User: The target is a HEAT repeat-containing protein from Oceanospirillales.

Target sequence: MSPVTKGICIVMMAWLVAGCANTEPRPVSAKDEPPTEQAAAVAYYVAKLPDRDYVETYGDADNPRPWYTAAEALGEIGKPAIPALVERLDSDDGYELMLALYAMMLASQDPTLQTETGGDFLRLGTVLSEDTNPANRRLALAWWLRYRHLWP

Starting minibinder: MSEEEKKLIKEISDEELKNQALRSVRNLAEQEGYTDEEEALLEKLMSMSLEEFKEFLIGTDPDELPKDAKDLFEFIRKKAVERIERLKKKLQ

Predicted complex (target, then binder):
């Protein structure tokens, strides 16, 4: 009966009215694979940050652990990903902002970049919560201001 | 785990590939709060040399691990293989 009661499928019913015309994302084709070229890969994963369905889970069905695939991949890319992530810090989408902050924290731990910053990687508090976005964004922007000269 | 996946893991020569995988899991554990069994596995893996890590991924029967550690182990192994596959595609 309730259009918002798909259990943990809250995603669909959470946007019942705003997306009540049912704006479910188009299914990703079997051939939708990340590019191998670095700049294209950064762009691909940045575009996936707001995609609530681009998340893997593992562990017990009663207590699943998330793996935020786009943010983790951007963190793995490291230093080259950071300028694109900084651009996402202006996002009005709290979920996207949360993951951009997380990805930036991970990417700042790139050993090449840590050599350049003297080990001063971006340190955030609790980052996988939208409630901490304002404080974490402030920290991330201050960090960027300190180190932006390391990019051309 | 397939024989092809075992071969991929054996071919790892870059310790940074191990370090990236475990660093990501460490950061996530700090945010999500892992169980004692998950933390013990992670600490064990982080203490390993690259060769010990590779031998552990290949040689460990997941069913001999505690439940929570088993799930984390299988996920770490899956992600390690995926990273290797991405790296090989990048070098092509």
């Amino acid at each position: 009966m309730s259009p918002v009661t798909k259990g943990i499928c809250i995603v669909m019913m959470a946007w019942l009215v705003a997306g009540c015309a049912n704006t479910e994302p188009r299914p990703v084709s079997a051939k939708d694979e990340p590019p191998t070229e670095q700049a294209a890969a950064v762009a691909y994963y940045v575009a996936k940050l707001p995609d609530r369905d681009y998340v893997e889970t593992y562990g017990d069905a009663d207590n699943p652990r998330p793996w935020y695939t786009a943010a983790e991949a951007l963190g793995e890319i490291g230093k080259p990903a950071i300028p694109a992530l900084v651009e996402r810090l202006d996002s009005d989408d709290g979920y996207e902002l949360m993951l951009a902050l997380y990805a930036m924290m991970l990417a700042s731990q790139d050993p090449t970049l840590q050599t350049e910053t003297g080990g001063d990687f971006l340190r955030l508090g609790t980052v996988l919560s939208e409630d901490t976005n304002p404080a974490n964004r402030r920290l991330a922007l201050a960090w960027w201001l300190r180190y932006r000269h390391l990019w051309p | 785990m397939s024989e092809e996946e075992k071969k991929l893991i054996k071919e790892i020569s870059d310790e940074e590939l191990k370090n990236q995988a475990l660093r990501s899991v460490r950061n996530l554990a700090e945010q999500e709060g892992y169980t004692d069994e998950e933390e013990a596995l992670l600490e064990k893996l982080m203490s390993m040399s690259l060769e010990e890590f590779k031998e552990f991924l290949i040689g460990t029967d997941p069913d001999e691990l505690p439940k929570d550690a088993k799930d984390l182990f299988e996920f770490i192994r899956k992600k390690a293989v995926e990273r290797i596959e991405r790296l090989k595609k990048k070098l092509q």

All structures and outcomes here come from computation, not from laboratory measurement.

What happens with binder mutations Asp71 to Lys and Leu72 to Val?

Reply: The pair is predicted to be very damaging. In the binder's fifth helix, Lys71 reaches target Asp60 as well as Gly59, and the smaller Val72 still meets target Tyr58. However, the binder shifts, losing contacts with target Gln109 and Glu33. Neither mutation can be blamed alone.

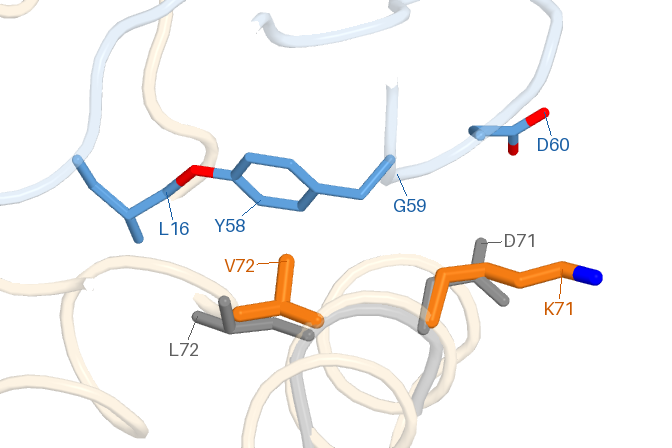
Asp71 to Lys and Leu72 to Val near target Tyr58, Gly59 and Asp60, with old side chains gray, new ones orange and target residues blue. In every panel, a dashed line is a polar contact in that particular model; the text goes by what most predictions agree on, which may be fewer bonds.

User: What about Arg83 to Leu?

Reply: Predicted binding is weaker. Arg83, also in the fifth helix, forms a salt bridge with target Glu76, which leucine hardly reaches. The binder moves, suggesting that this charge pair helps position it.

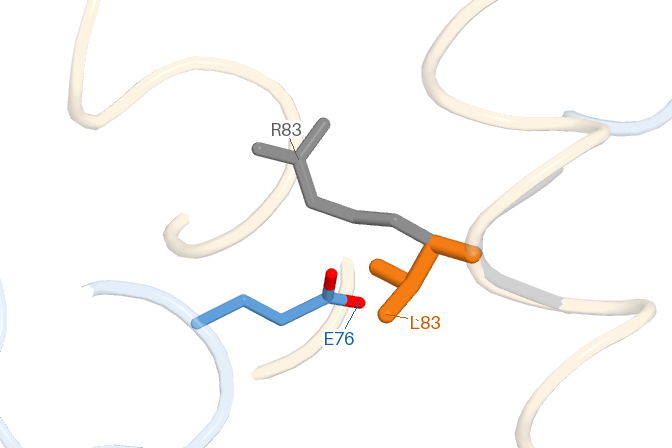
Arg83 to Leu beside target Glu76.

User: And Gln20 to Val?

Reply: This is computed to be favorable and becomes the baseline. In the second helix, Gln20 only grazes target Glu76, whereas valine rests against it, and binder Arg23 gains contact with target Leu106. A compact nonpolar group may fit better against the glutamate's carbon stem.

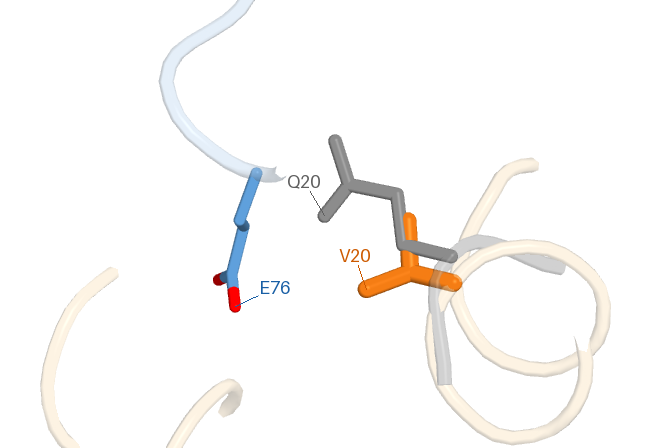
Gln20 to Val beside target Glu76.

User: How do Lys79 to Leu and Arg83 to Asn fare?

Reply: Predicted binding is much weaker. Leu79 keeps the contact with target Trp67, but the salt bridges from these positions to target Glu56 and Glu76 disappear, and the binder shifts. These acidic residues probably favor positive partners, consistent with the earlier Leu83 result.

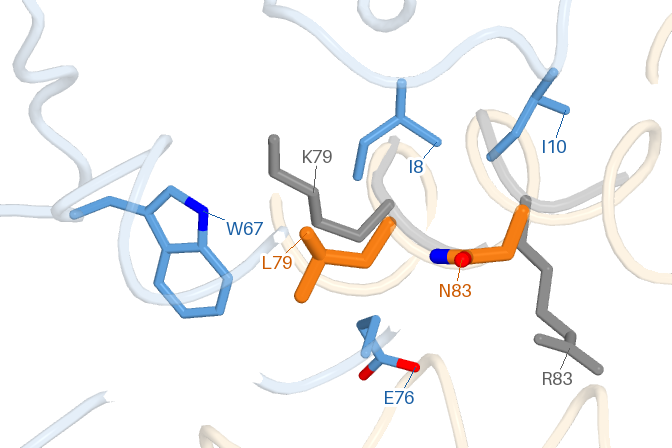
Lys79 to Leu and Arg83 to Asn near target Trp67 and Glu76.

User: What about Arg23 to Gly with Lys89 to Gln?

Reply: This candidate is computed to be highly unfavorable. In the baseline, Arg23 hydrogen-bonds to the target's Gly75 backbone and lies against its Leu106 and Gln109, while Lys89 touches target Thr36. The candidate cannot be placed reliably, so its contacts are unknown. Glycine removes the side chain and may also loosen the helix.

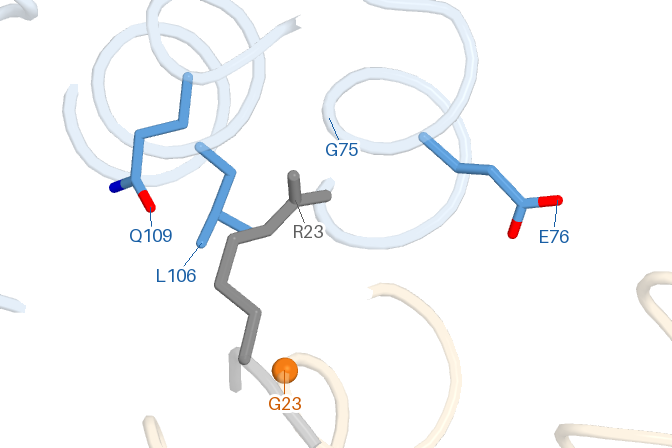
Arg23 to Gly, overlaid on the baseline's pose, near target Gly75, Leu106 and Gln109.

User: And Glu16 to Trp with Gln31 to Phe?

Reply: Together they are predicted to be very damaging. Trp16 adds target Asp110 to the existing Pro111 contact. Phe31 meets target Tyr102 and Leu128, but its ring cannot reproduce glutamine's hydrogen bond to the target's Val127 backbone. The binder shifts, perhaps from that loss or the added bulk.

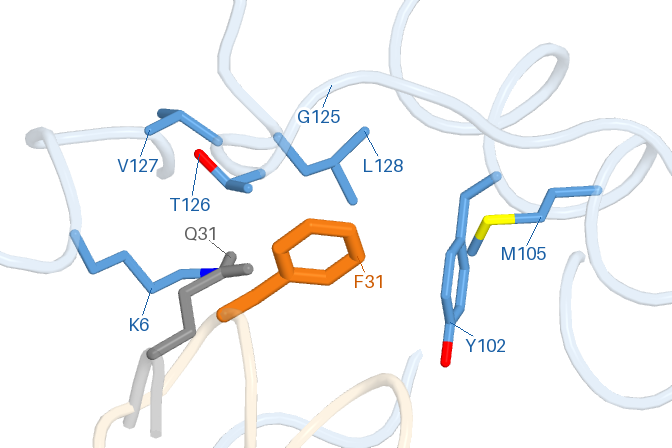
Gln31 to Phe near target Tyr102, Val127 and Leu128.

User: What do Asn27 to Tyr and Phe75 to Leu do?

Reply: They are predicted to be tolerated, with little net change, so the baseline stays. Where Asn27 only brushes target Met105 and Leu106, tyrosine sits against both and hydrogen-bonds to target Gln109. Leu75 preserves phenylalanine's contacts with target Tyr58 and Trp67. Gains and losses elsewhere may cancel out.

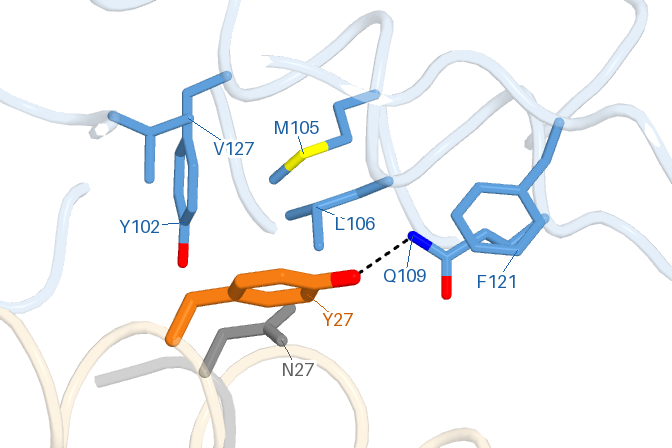
Asn27 to Tyr near target Met105, Leu106 and Gln109.

User: How about Glu32 to Asn?

Reply: Predicted binding becomes far weaker. Glu32, in the second helix, lightly touches target Tyr58, Arg65 and Pro66, while asparagine meets target Cys9 instead. Those contacts explain little, though losing a negative charge near Arg65 may matter.

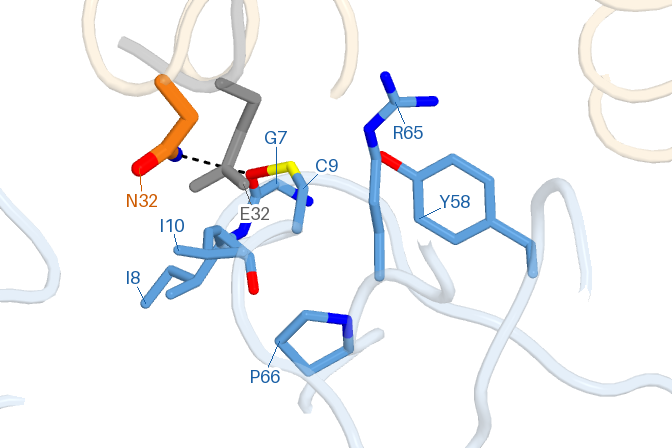
Glu32 to Asn with target Cys9, Tyr58, Arg65 and Pro66.

User: And Leu28 to Ala with Lys90 to Ala?

Reply: The pair is predicted to be advantageous, and both join the baseline. Ala28 largely gives up leucine's contact with target Trp67, and position 90 still only skims target Thr36. Meanwhile, binder Asn27 engages target Leu106 and Gln109, and binder Gln31 gains a hydrogen bond to the target's Gly125 backbone. Less bulk may let the second helix settle differently, although some contacts are lost and neither mutation is isolated.

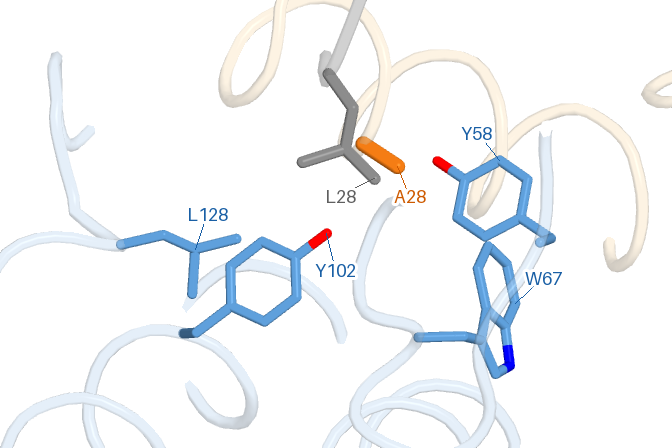
Leu28 to Ala near target Tyr58, Trp67 and Tyr102.

User: What follows from Gln31 to Leu and Lys79 to His?

Reply: They are computed to be strongly unfavorable, and no dependable binding arrangement emerges. Leucine's side chain cannot make Gln31's hydrogen bonds to the target backbone at Gly125, Val127 and Leu128. Histidine, shorter and mostly neutral, probably replaces Lys79 poorly against target Glu56 and Trp67.

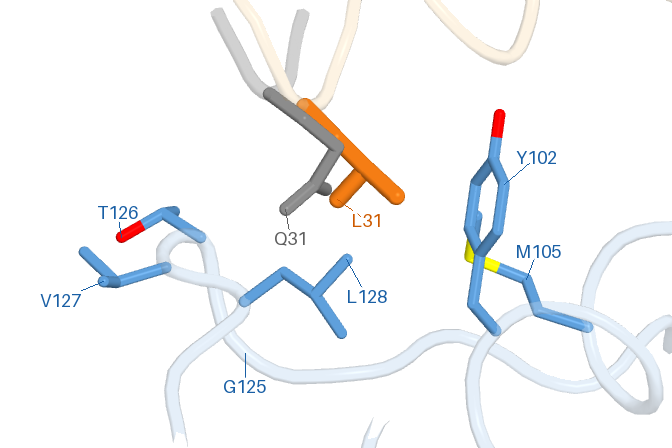
Gln31 to Leu near target Gly125, Val127 and Leu128.

User: What does Glu32 to Asn do on this baseline?

Reply: Again it is predicted to be very damaging. Here Glu32 lies against target Arg65. Asparagine keeps that contact and adds hydrogen bonds to target Tyr58 and the Pro66 backbone, yet the binder shifts and its Tyr34 loses contact with Arg65. Extra hydrogen bonds apparently cannot replace glutamate's charge or reach.

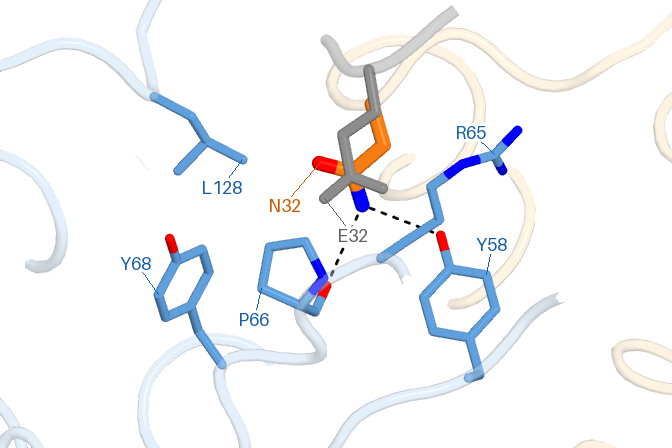
Glu32 to Asn near target Tyr58, Arg65 and Pro66.

User: And Glu38 to Asp with Lys89 to Gln?

Reply: Much weaker binding is predicted. In the baseline, Glu38 in the third helix forms a salt bridge with target Arg65, and Lys89 forms one with target Glu33. The candidate's placement is uncertain, but aspartate may be too short for the first pairing, and glutamine lacks the charge for the second.

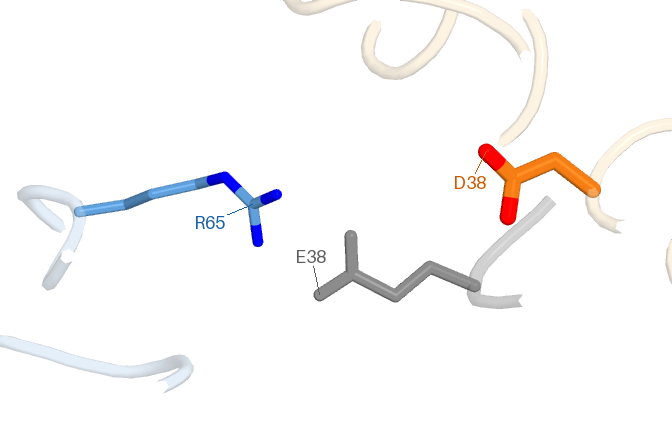
Glu38 to Asp, overlaid on the baseline's pose, beside target Arg65.

User: What about Asp71 to Asn with Glu85 to Lys?

Reply: Predicted binding is stronger, and both carry forward. Asn71 keeps contact with target Gly59 while removing a negative charge near target Asp60. Position 85 has no consistent target contact before or after. Reduced repulsion may help, but it cannot be the whole story: Lys71 also removes that charge and fares badly alongside Val72, and Lys85 could contribute indirectly.

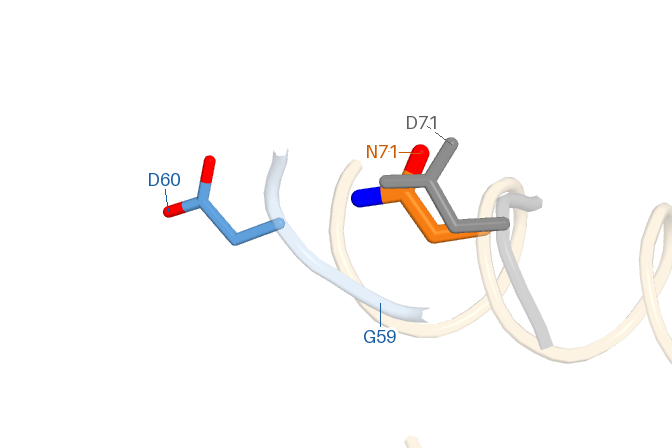
Asp71 to Asn beside target Gly59 and Asp60.

User: How do Glu38 to Gln and Ile84 to Val compare?

Reply: The computed effect is highly unfavorable. Gln38 loses the salt bridge to target Arg65, and the binder shifts, breaking hydrogen bonds to target Gln109 and Gly125. Neither residue at 84 steadily touches the target. The lost charge is a plausible cause, though Val84 could alter the binder's own packing.

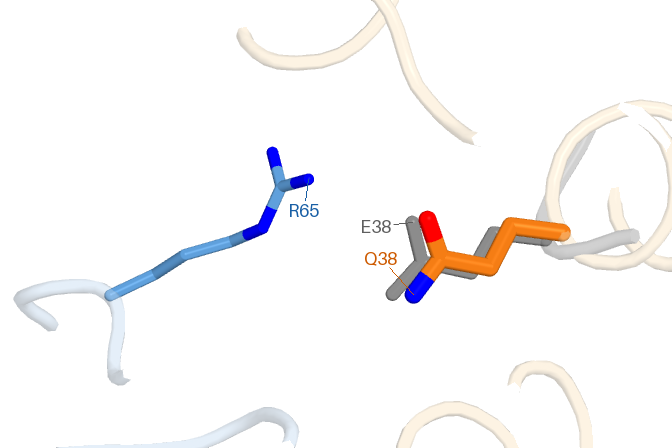
Glu38 to Gln beside target Arg65.

User: And Asn27 to Ser with Ala90 to Ile?

Reply: This candidate is predicted to be damaging. The shorter serine loses Asn27's hydrogen bond to target Gln109 and most of its contact with target Leu106. Ile90 touches target Thr36 as alanine does, so position 27 seems the likelier cause.

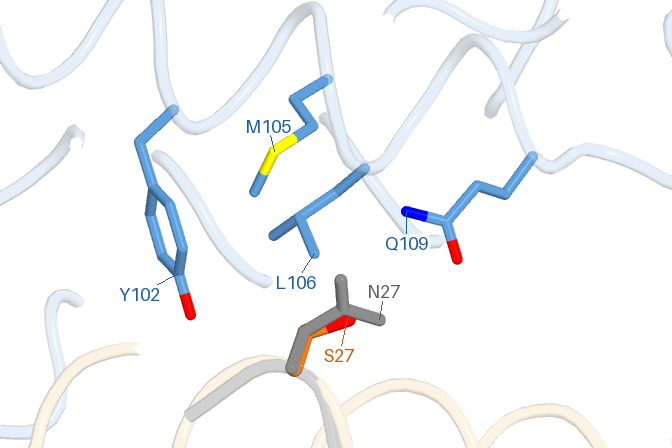
Asn27 to Ser near target Tyr102, Leu106 and Gln109.

User: Which design comes out best, and what does this target want?

Reply: The best combines Gln20 to Val, Leu28 to Ala, Asp71 to Asn, Glu85 to Lys and Lys90 to Ala. Its predicted binding is much stronger than the starting design's, and its interface is modelled with confidence.

Final sequence: MSEEEKKLIKEISDEELKNVALRSVRNAAEQEGYTDEEEALLEKLMSMSLEEFKEFLIGTDPDELPKDAKNLFEFIRKKAVERIKRLKKALQ

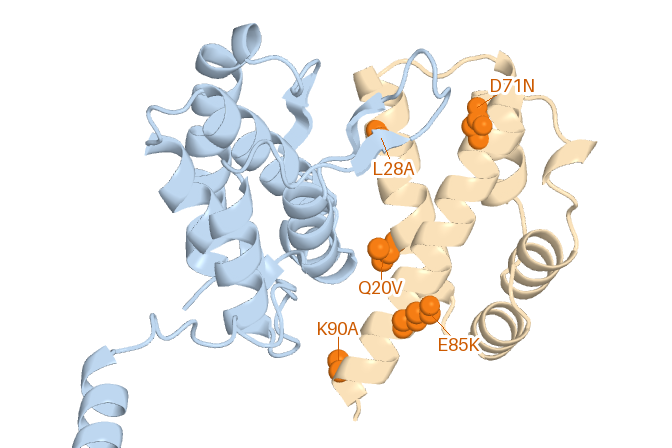
The final complex, with the target pale blue, the binder pale orange and mutated side chains as orange spheres.

The predictions favor complementary charges: binder Glu32 and Glu38 near target Arg65, Lys78 and Lys79 facing target Glu56, Arg83 and Arg86 facing target Glu76, and Lys89 facing target Glu33. They also favor hydrogen bonds from binder Gln31 to the target loop around Val127, and from position 27 to target Gln109.

For packing, they favor a compact Val20 against target Glu76, and retain hydrophobic residues at binder positions 72 and 75 over the target's Tyr58 and Trp67 patch. A small Ala28 and a neutral Asn71 in the binder look useful, though each is supported only as part of a pair.

The predictions argue against neutralizing or shortening the binder's charged partners, stripping the side chain from Arg23, or making position 31 hydrophobic, although much of that evidence also comes from paired mutations. Added contacts are not favored when the binder shifts and loses existing ones.